A binder for this site on a bacterial protein annotated as a cytochrome faced two chemical demands at once. The target's strands presented backbone amides and carbonyls in need of hydrogen-bond partners, while the aliphatic side chains around them needed a nonpolar cover that could coexist with nearby charges. All structures and all effects on binding described here were computed, and none was measured.

The target sequence was: MGAGDAARPQDIDLARALGAAVANEGWVLLSGGRDAGIMDAVNQGAHAAGGLTIGVLPTADTSHLSEAVDVAIVTGMGSARNAINVLSSDVVIACGRGGAGTASEIALALKSKKPVILLNDSEDSRRYFSGIGGARVSAAETVEQAIALARGLLAAR

The starting binder, of 66 residues, was: MMSIEEFKEELREFSPDQENDRPIIRAYDDDDDDDDDDDLFKRILNVIKFLKQVKKNLGKPMINII

Co-folded model of the target and the binder:
Amino acid sequence: MGAGDAARPQDIDLARALGAAVANEGWVLLSGGRDAGIMDAVNQGAHAAGGLTIGVLPTADTSHLSEAVDVAIVTGMGSARNAINVLSSDVVIACGRGGAGTASEIALALKSKKPVILLNDSEDSRRYFSGIGGARVSAAETVEQAIALARGLLAAR
Amino acid sequence: MMSIEEFKEELREFSPDQENDRPIIRAYDDDDDDDDDDDLFKRILNVIKFLKQVKKNLGKPMINII
Repeated sequence: MGAGDAARPQDIDLARALGAAVANEGWVLLSGGRDAGIMDAVNQGAHAAGGLTIGVLPTADTSHLSEAVDVAIVTGMGSARNAINVLSSDVVIACGRGGAGTASEIALALKSKKPVILLNDSEDSRRYFSGIGGARVSAAETVEQAIALARGLLAAR
Repeated sequence: MMSIEEFKEELREFSPDQENDRPIIRAYDDDDDDDDDDDLFKRILNVIKFLKQVKKNLGKPMINII
């Protein structure tokens, strides 16, 4: 995720709902763990629903750690920590419209042969990433659709 | 397999570093700040190994939200 503060209110609501839905499925939520924007909202939703939230932070300290993260891993690696999250994930969900940071994580996920779900992204983003990722990329407009896609991807493993 | 609550309790019991009753895991070694690239790569792999063990212990998949 880029600067986090650019998130639209509807993306924040979507992220919170997505986090809760991941928790309700009994899945573990993995994120960058920061206390801003979509990242904070998704952790808040999952934590409030009783799920497990794990944050892998780019810094060596907890100064920007979301209060909703149950287990924090501080790395001091900056953006290099994205490799940890991508390689450790079973499914990647990009929530809402992201910036350069989100785009870089999507590309890394596709290069690492991880399935990616684009939740409520732009038509241009969906077209571009489907073009380079093929069948690994799915699109959803609602949390329910994203969860159904993720469930199918997990079952196919 | 253990429950999420059992997992959190185990981490709290065996984690030396905590903030507001939650574990803080440090993926670096303060004693060796001028180490070569091997140590950074090893630290990345160690975190990945830890997260793999979390998945095994819980029997749950990991969903990365970005």

In the starting model, the binder's second strand paired with target Ala72 and Val74, and its C-terminal strand ran between the target segments Val28–Leu30 and Asp90–Cys95. Its first helix rested on target Leu52, and its second covered target Ile73, Ile84 and their neighbours. Each variant carried substitutions in the binder and was compared with the reference, the best design up to that point.

The combination p.Ala27Ile + p.Tyr28Phe + p.Leu58Pro + p.Lys60Ala was a large predicted loss for binding. Binder Tyr28 had hydrogen-bonded to the backbone of target Ala60 and lain against Ala60, Val74 and Thr75, whereas Phe28 only grazed Thr75. The binder's second helix also lost contacts with target Met77, Ile84 and Leu87. A proline in that helix may have disturbed it, but no single cause could be assigned.

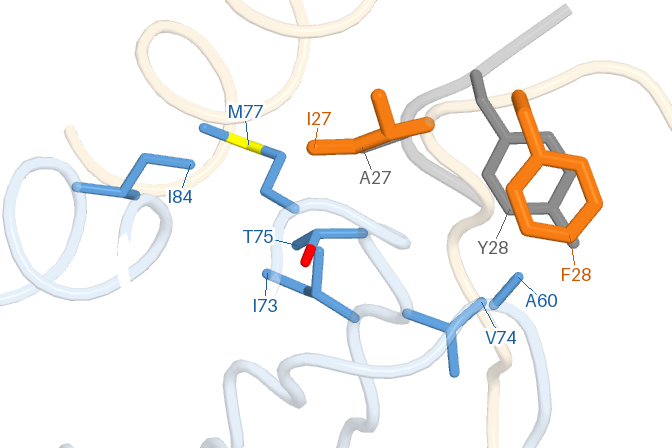
Binder p.Ala27Ile + p.Tyr28Phe near target Ala60, Val74 and Thr75, with old side chains gray, new ones orange and target residues blue. In every panel, a dashed line is a polar contact in that particular model; the discussion ignores those that don't recur across predictions.

The predicted interaction between the target and the p.Pro23Ala + p.Pro61Asp variant was essentially unaffected. Alanine, which has the amide hydrogen that proline lacks, added a backbone bond to target Asp70. Binder Asp61 formed a salt bridge with target Arg157, but gave up packing on Trp27 and approached the like-charged Asp90, so these effects may have cancelled.

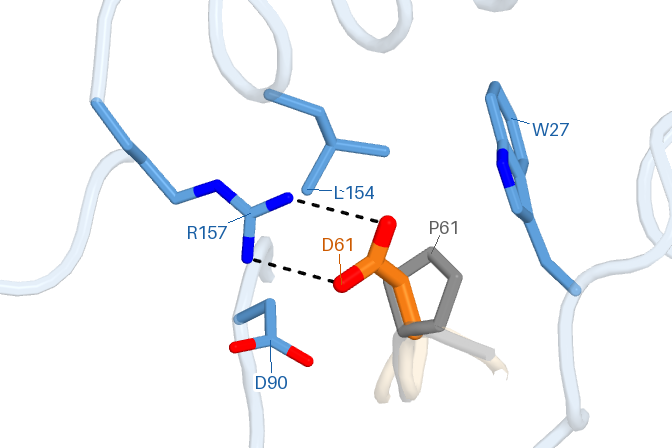
Binder p.Pro61Asp among target Trp27, Asp90, Leu154 and Arg157.

Modelled engagement of the target by the p.Ala27Gly + p.Val47Met + p.Leu51Ile + p.Ile65Val variant waned. Binder Met47 reached additional target residues, Thr75 and Met77, but binder positions 27, 51 and 65 lost touch with target Thr75, Ile54 and Ile93, respectively. Poorer nonpolar packing was a plausible explanation.

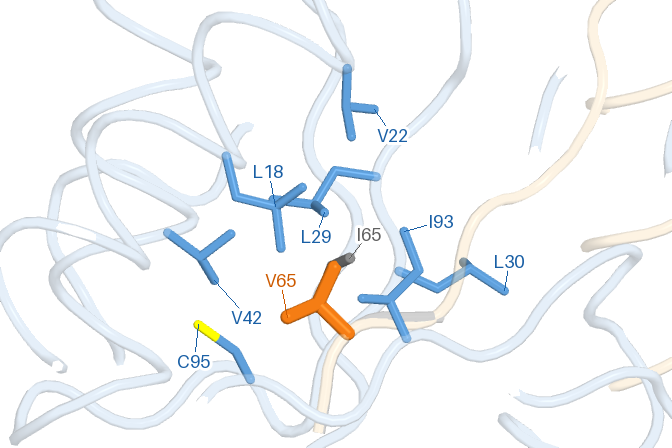
Binder p.Ile65Val among target Leu18, Leu29, Val42 and Ile93.

The set p.Ile44Leu + p.Val47Gly + p.Met62Ile + p.Asn64Tyr was a predicted gain for binding and became the reference. On the C-terminal strand, Tyr64 retained the backbone pairing of asparagine, added packing on target Leu30, Ser31 and Val86, and hydrogen-bonded to Glu105. A ring with a polar tip seemed suited to this largely nonpolar pocket containing a carboxylate. Binder Ile62 added contact with target Ser89, and Leu44 exchanged target Met77 for Ala83. Gly47 gave up most of its packing, while binder Phe50, Leu51 and Val54 each gained some. The individual contributions were not separable.

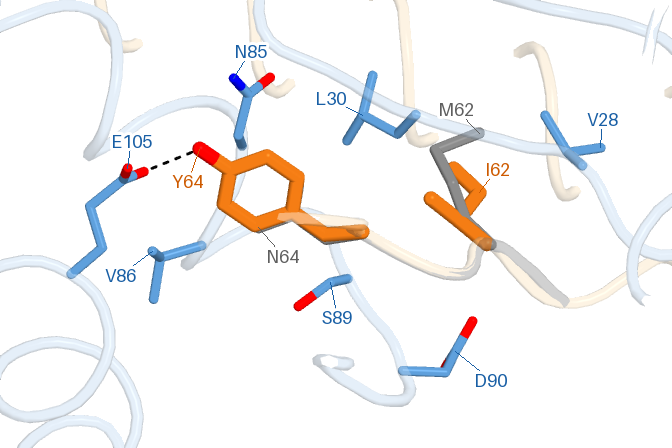
Binder p.Asn64Tyr + p.Met62Ile near target Leu30, Val86, Ser89 and Glu105.

The interaction of the target with the p.Arg22Thr + p.Ile48Val + p.Lys60Met + p.Pro61Asp variant was predicted to suffer. Binder Arg22 had donated hydrogen bonds to the backbone of target Ser66 and Val69, which the short threonine no longer made. New packing by binder Val48 on target Ile84, and by Met60 on target Gly26–Val28, apparently did not compensate.

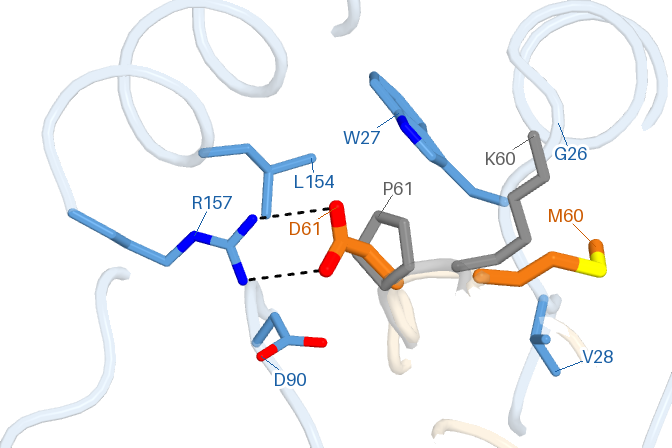
Binder p.Pro61Asp + p.Lys60Met near target Gly26, Trp27, Asp90 and Arg157.

Computed engagement by the p.Arg22Tyr + p.Tyr28Pro + p.Ile48Asn + p.Leu51Ile variant waned sharply. Binder Tyr22 lost the arginine's bonds to the target loop, and Pro28 had no stable partner. Binder Asn48 traded packing on target Leu87 for a hydrogen bond to Ser88, while Ile51 again missed target Ile54. Several separate patches were thus eroded together.

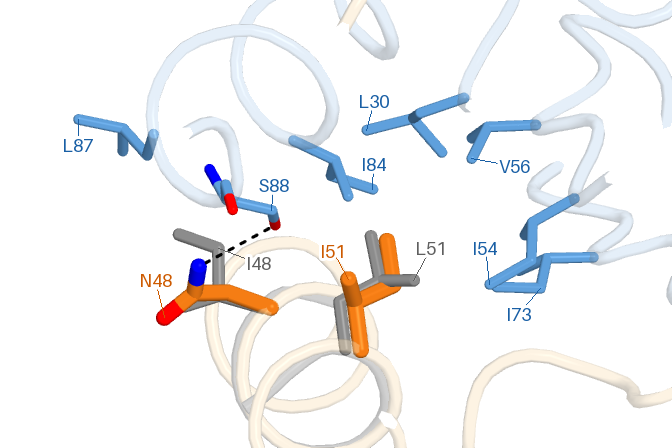
Binder p.Leu51Ile + p.Ile48Asn near target Ile54, Ile73, Leu87 and Ser88.

The combination p.Pro23Ala + p.Tyr28Phe + p.Ile48Lys + p.Ile66Val was a predicted loss for binding. Binder Phe28 kept its packing here, but lacked the hydroxyl to bond with target Ala60. Binder Lys48 brought a charge beside nonpolar target Leu87, and the shorter Val66 withdrew from target Val92 and Ala94. Any of these might have contributed.

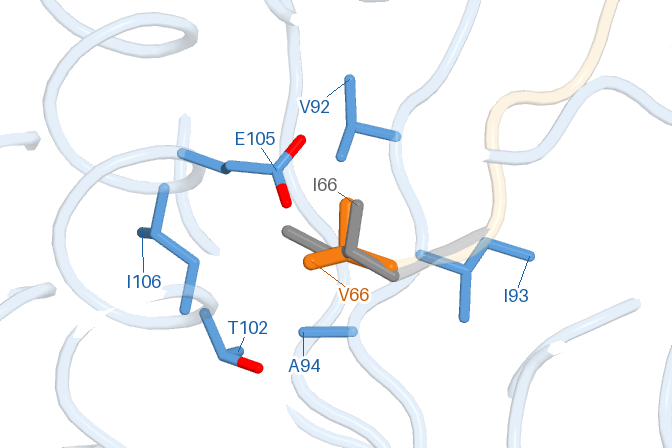
Binder p.Ile66Val near target Val92, Ala94, Thr102 and Glu105.

In the models, the interaction with the p.Arg22Thr + p.Asp33Leu variant suffered. Binder position 33 had no lasting contact with the target in either form. Thr22 still touched target Leu65 but lost the bonds to Ser66 and Val69, and binder Glu19 left target Thr62. Removal of the arginine, whose long side chain suits backbone carbonyls, was the likelier cause.

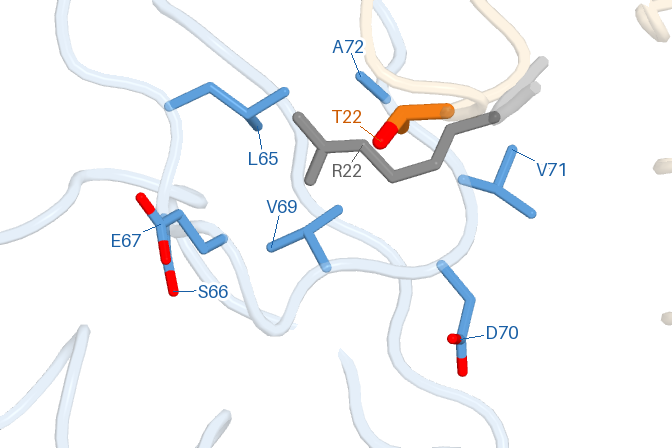
Binder p.Arg22Thr beside target Leu65, Ser66, Glu67 and Val69.

Predicted engagement by the p.Ile4Val + p.Pro61Asp variant persisted almost unchanged. Valine in the binder's first helix still covered target Leu52, while Asp61 again exchanged packing on target Trp27 for a salt bridge to Arg157, at the price of lying near Asp90.

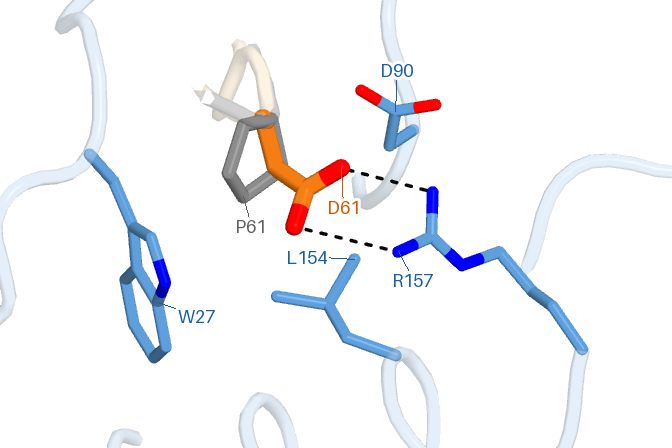
Binder p.Pro61Asp with target Trp27, Asp90, Leu154 and Arg157.

The pair p.Pro23Lys + p.Leu51Glu was a large computed loss for binding. Binder Leu51 had sat among target Leu30, Ile54, Ile73 and Ser88, and glutamate retained only Ile54 and Ser88. Placing a carboxylate in such nonpolar surroundings was probably costly. Binder Lys23 gained contacts with target Asp70 and Val71, although it could not be cleared of a share in the loss.

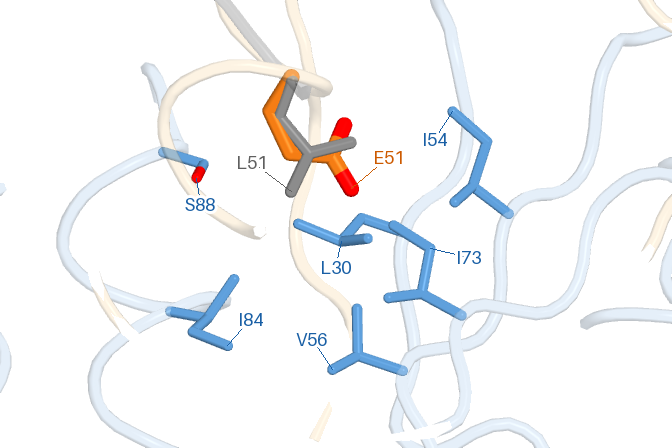
Binder p.Leu51Glu among target Leu30, Ile54, Ile73 and Ser88.

The interaction between the target and the p.Glu19Ile + p.Arg26Lys variant was predicted to benefit, and this became the reference. Binder Ile19 surrendered the hydrogen bond to target Thr62, and Lys26 lay on target Val74 as arginine had, so the direct contacts did not explain the gain. The effect may have been indirect, since binder Arg22 shifted from target Leu65 towards Glu67 and Asp70 and added a bond to the Glu67 backbone.

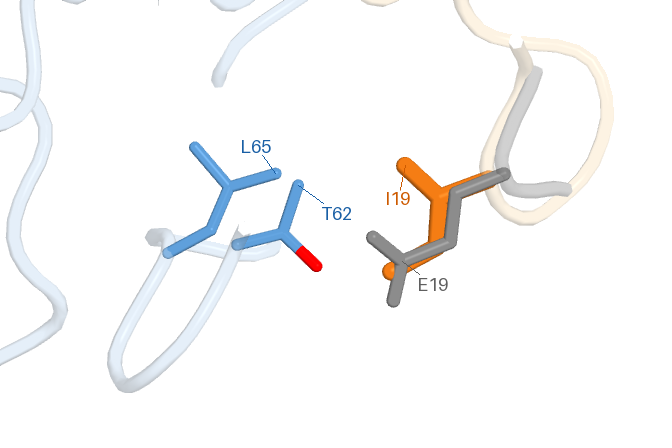
Binder p.Glu19Ile beside target Thr62 and Leu65.

Modelled engagement by the p.Pro61Asp + p.Ile66Ala variant stayed about level. Binder Asp61 made its usual exchange, while Ala66 lost packing on target Val92, Ala94 and Thr102 and the backbone bond to Cys95. The terminal side chain therefore seemed less important than its contacts suggested.

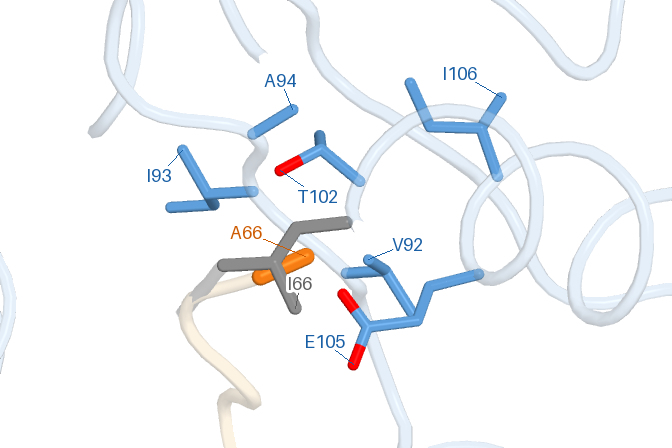
Binder p.Ile66Ala near target Val92, Ala94, Thr102 and Glu105.

The pair p.Gly47Tyr + p.Ile63Thr was a predicted loss for binding. Binder Tyr47 packed on target Ile73, Thr75, Met77 and Ile84 and bonded to the Val74 backbone, but binder Ala27 and Tyr28 lost their bonds to target Val74 and Ala60, as though crowded out. Binder Thr63 also lost target Trp27 and put a hydroxyl among the nonpolar Val22, Val91 and Ile93. Either change could have been responsible.

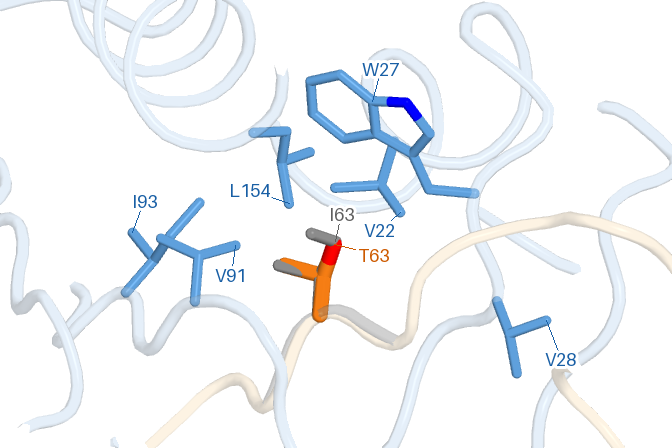
Binder p.Ile63Thr among target Val22, Trp27, Val91 and Ile93.

The computed interaction with the p.Pro16Lys + p.Pro23Ala + p.Ile48Val + p.Ile66Val variant suffered. Binder position 16 remained without a steady target partner, Ala23 and Val48 added contacts, and Val66 lost target Val92 and Ala94. Binder Arg22, though unchanged, lost its bonds to target Glu67 and Val69.

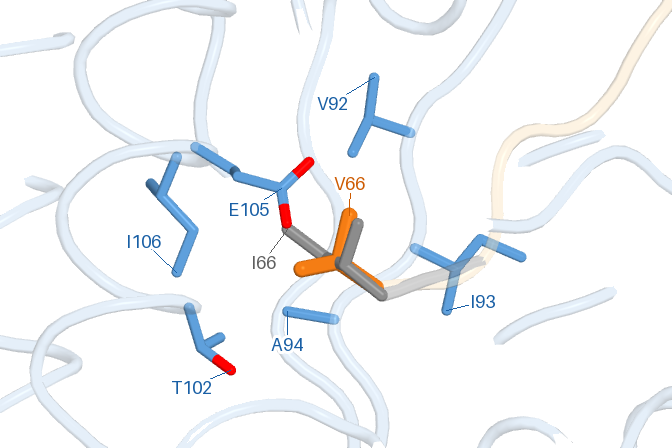
Binder p.Ile66Val beside target Val92, Ile93, Ala94 and Thr102.

Engagement by the p.Pro23Ala + p.Ile48Val variant also waned in the predictions, so the changes at positions 16 and 66 were not needed for a loss. Binder Ala23 gained target Asp70 and Val71, and Val48 gained target Ile84, yet the same Arg22 bonds disappeared. Pro23 may have helped to orient its neighbour, but alanine had been tolerated in an earlier background, and Val48 remained a possible cause.

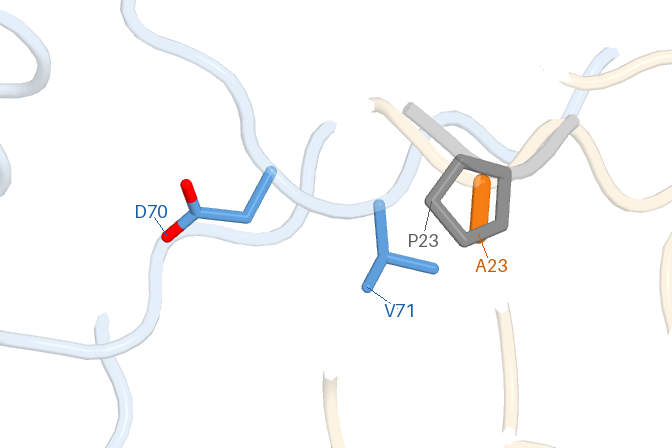
Binder p.Pro23Ala beside target Asp70 and Val71.

The pair p.Tyr28Phe + p.Arg43Ile was predicted to be roughly binding-neutral. Binder positions 28 and 43 lost hydrogen bonds to the backbone of target Ala60 and Thr75, respectively, but Phe28 kept its packing and Ile43 covered target Thr75 and Met77. Nonpolar contact appeared sufficient here, which argued against the missing hydroxyl alone explaining the earlier losses with Phe28.

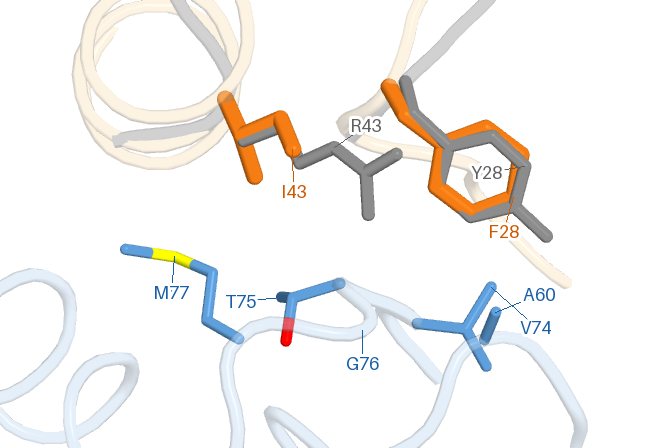
Binder p.Tyr28Phe + p.Arg43Ile near target Ala60, Val74, Thr75 and Met77.

The modelled interaction with the p.Pro23Ala + p.Pro61Glu + p.Tyr64His + p.Ile66Val variant suffered. Binder His64 kept the hydrogen bond to target Glu105 and added one to the Leu30 backbone, but no longer packed on Leu30, Ser31 or Glu105, suggesting that the smaller ring underfilled the pocket. Binder Glu61 traded target Trp27 for Arg157, Val66 lost target Val92, and Arg22 again lost bonds when next to Ala23, so histidine could not be singled out.

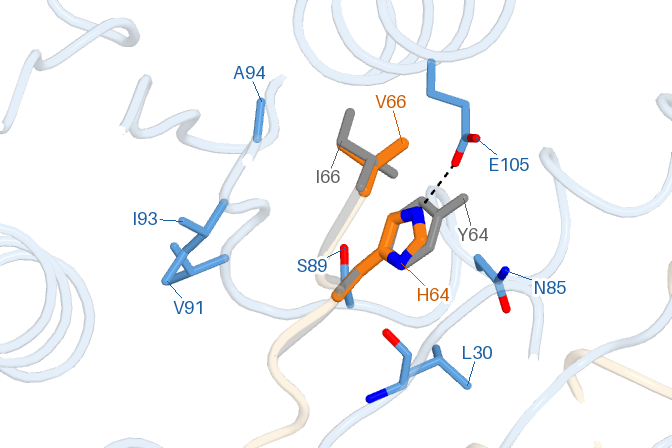
Binder p.Tyr64His + p.Ile66Val near target Leu30, Asn85, Ala94 and Glu105.

The best design overall carried p.Glu19Ile + p.Arg26Lys + p.Ile44Leu + p.Val47Gly + p.Met62Ile + p.Asn64Tyr. It was predicted to bind far better than the starting binder, with a confidently modelled interface.

Its sequence was: MMSIEEFKEELREFSPDQINDRPIIKAYDDDDDDDDDDDLFKRLLNGIKFLKQVKKNLGKPIIYII

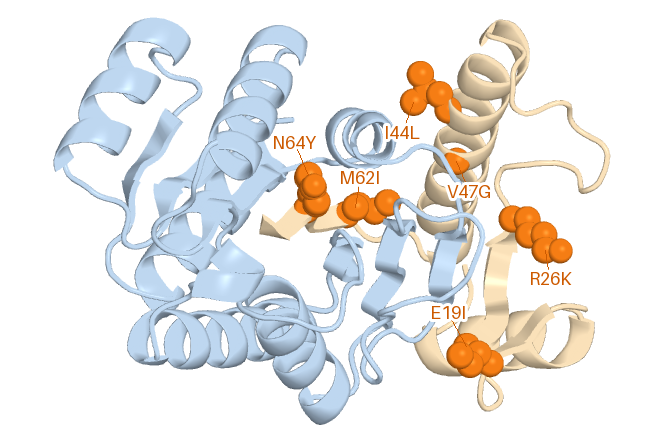
The final complex, with the target pale blue, the binder pale orange and side chains differing from the start as orange spheres.

Taken together, the predictions favored a binder that paired with the target's backbone through positions 23–27 and 61–66 and covered the adjoining surface with nonpolar side chains. The preferred binder residues were isoleucine at 62, 63 and 65, tyrosine at 64 reaching target Glu105, leucine at 51 and isoleucine at 48 on the second helix, an aromatic ring at 28, and arginine at 22 against the target's Ser66–Val69 backbone, probably best beside Pro23. Positions 4, 43, 61 and 66 tolerated the changes seen in the neutral variants, and a salt bridge to target Arg157 brought no evident gain. Although all were tested alongside other substitutions, the changes to avoid appeared to be loss of Arg22, charged or polar residues at 48, 51 or 63, proline at 28 or 58, and bulk at 47.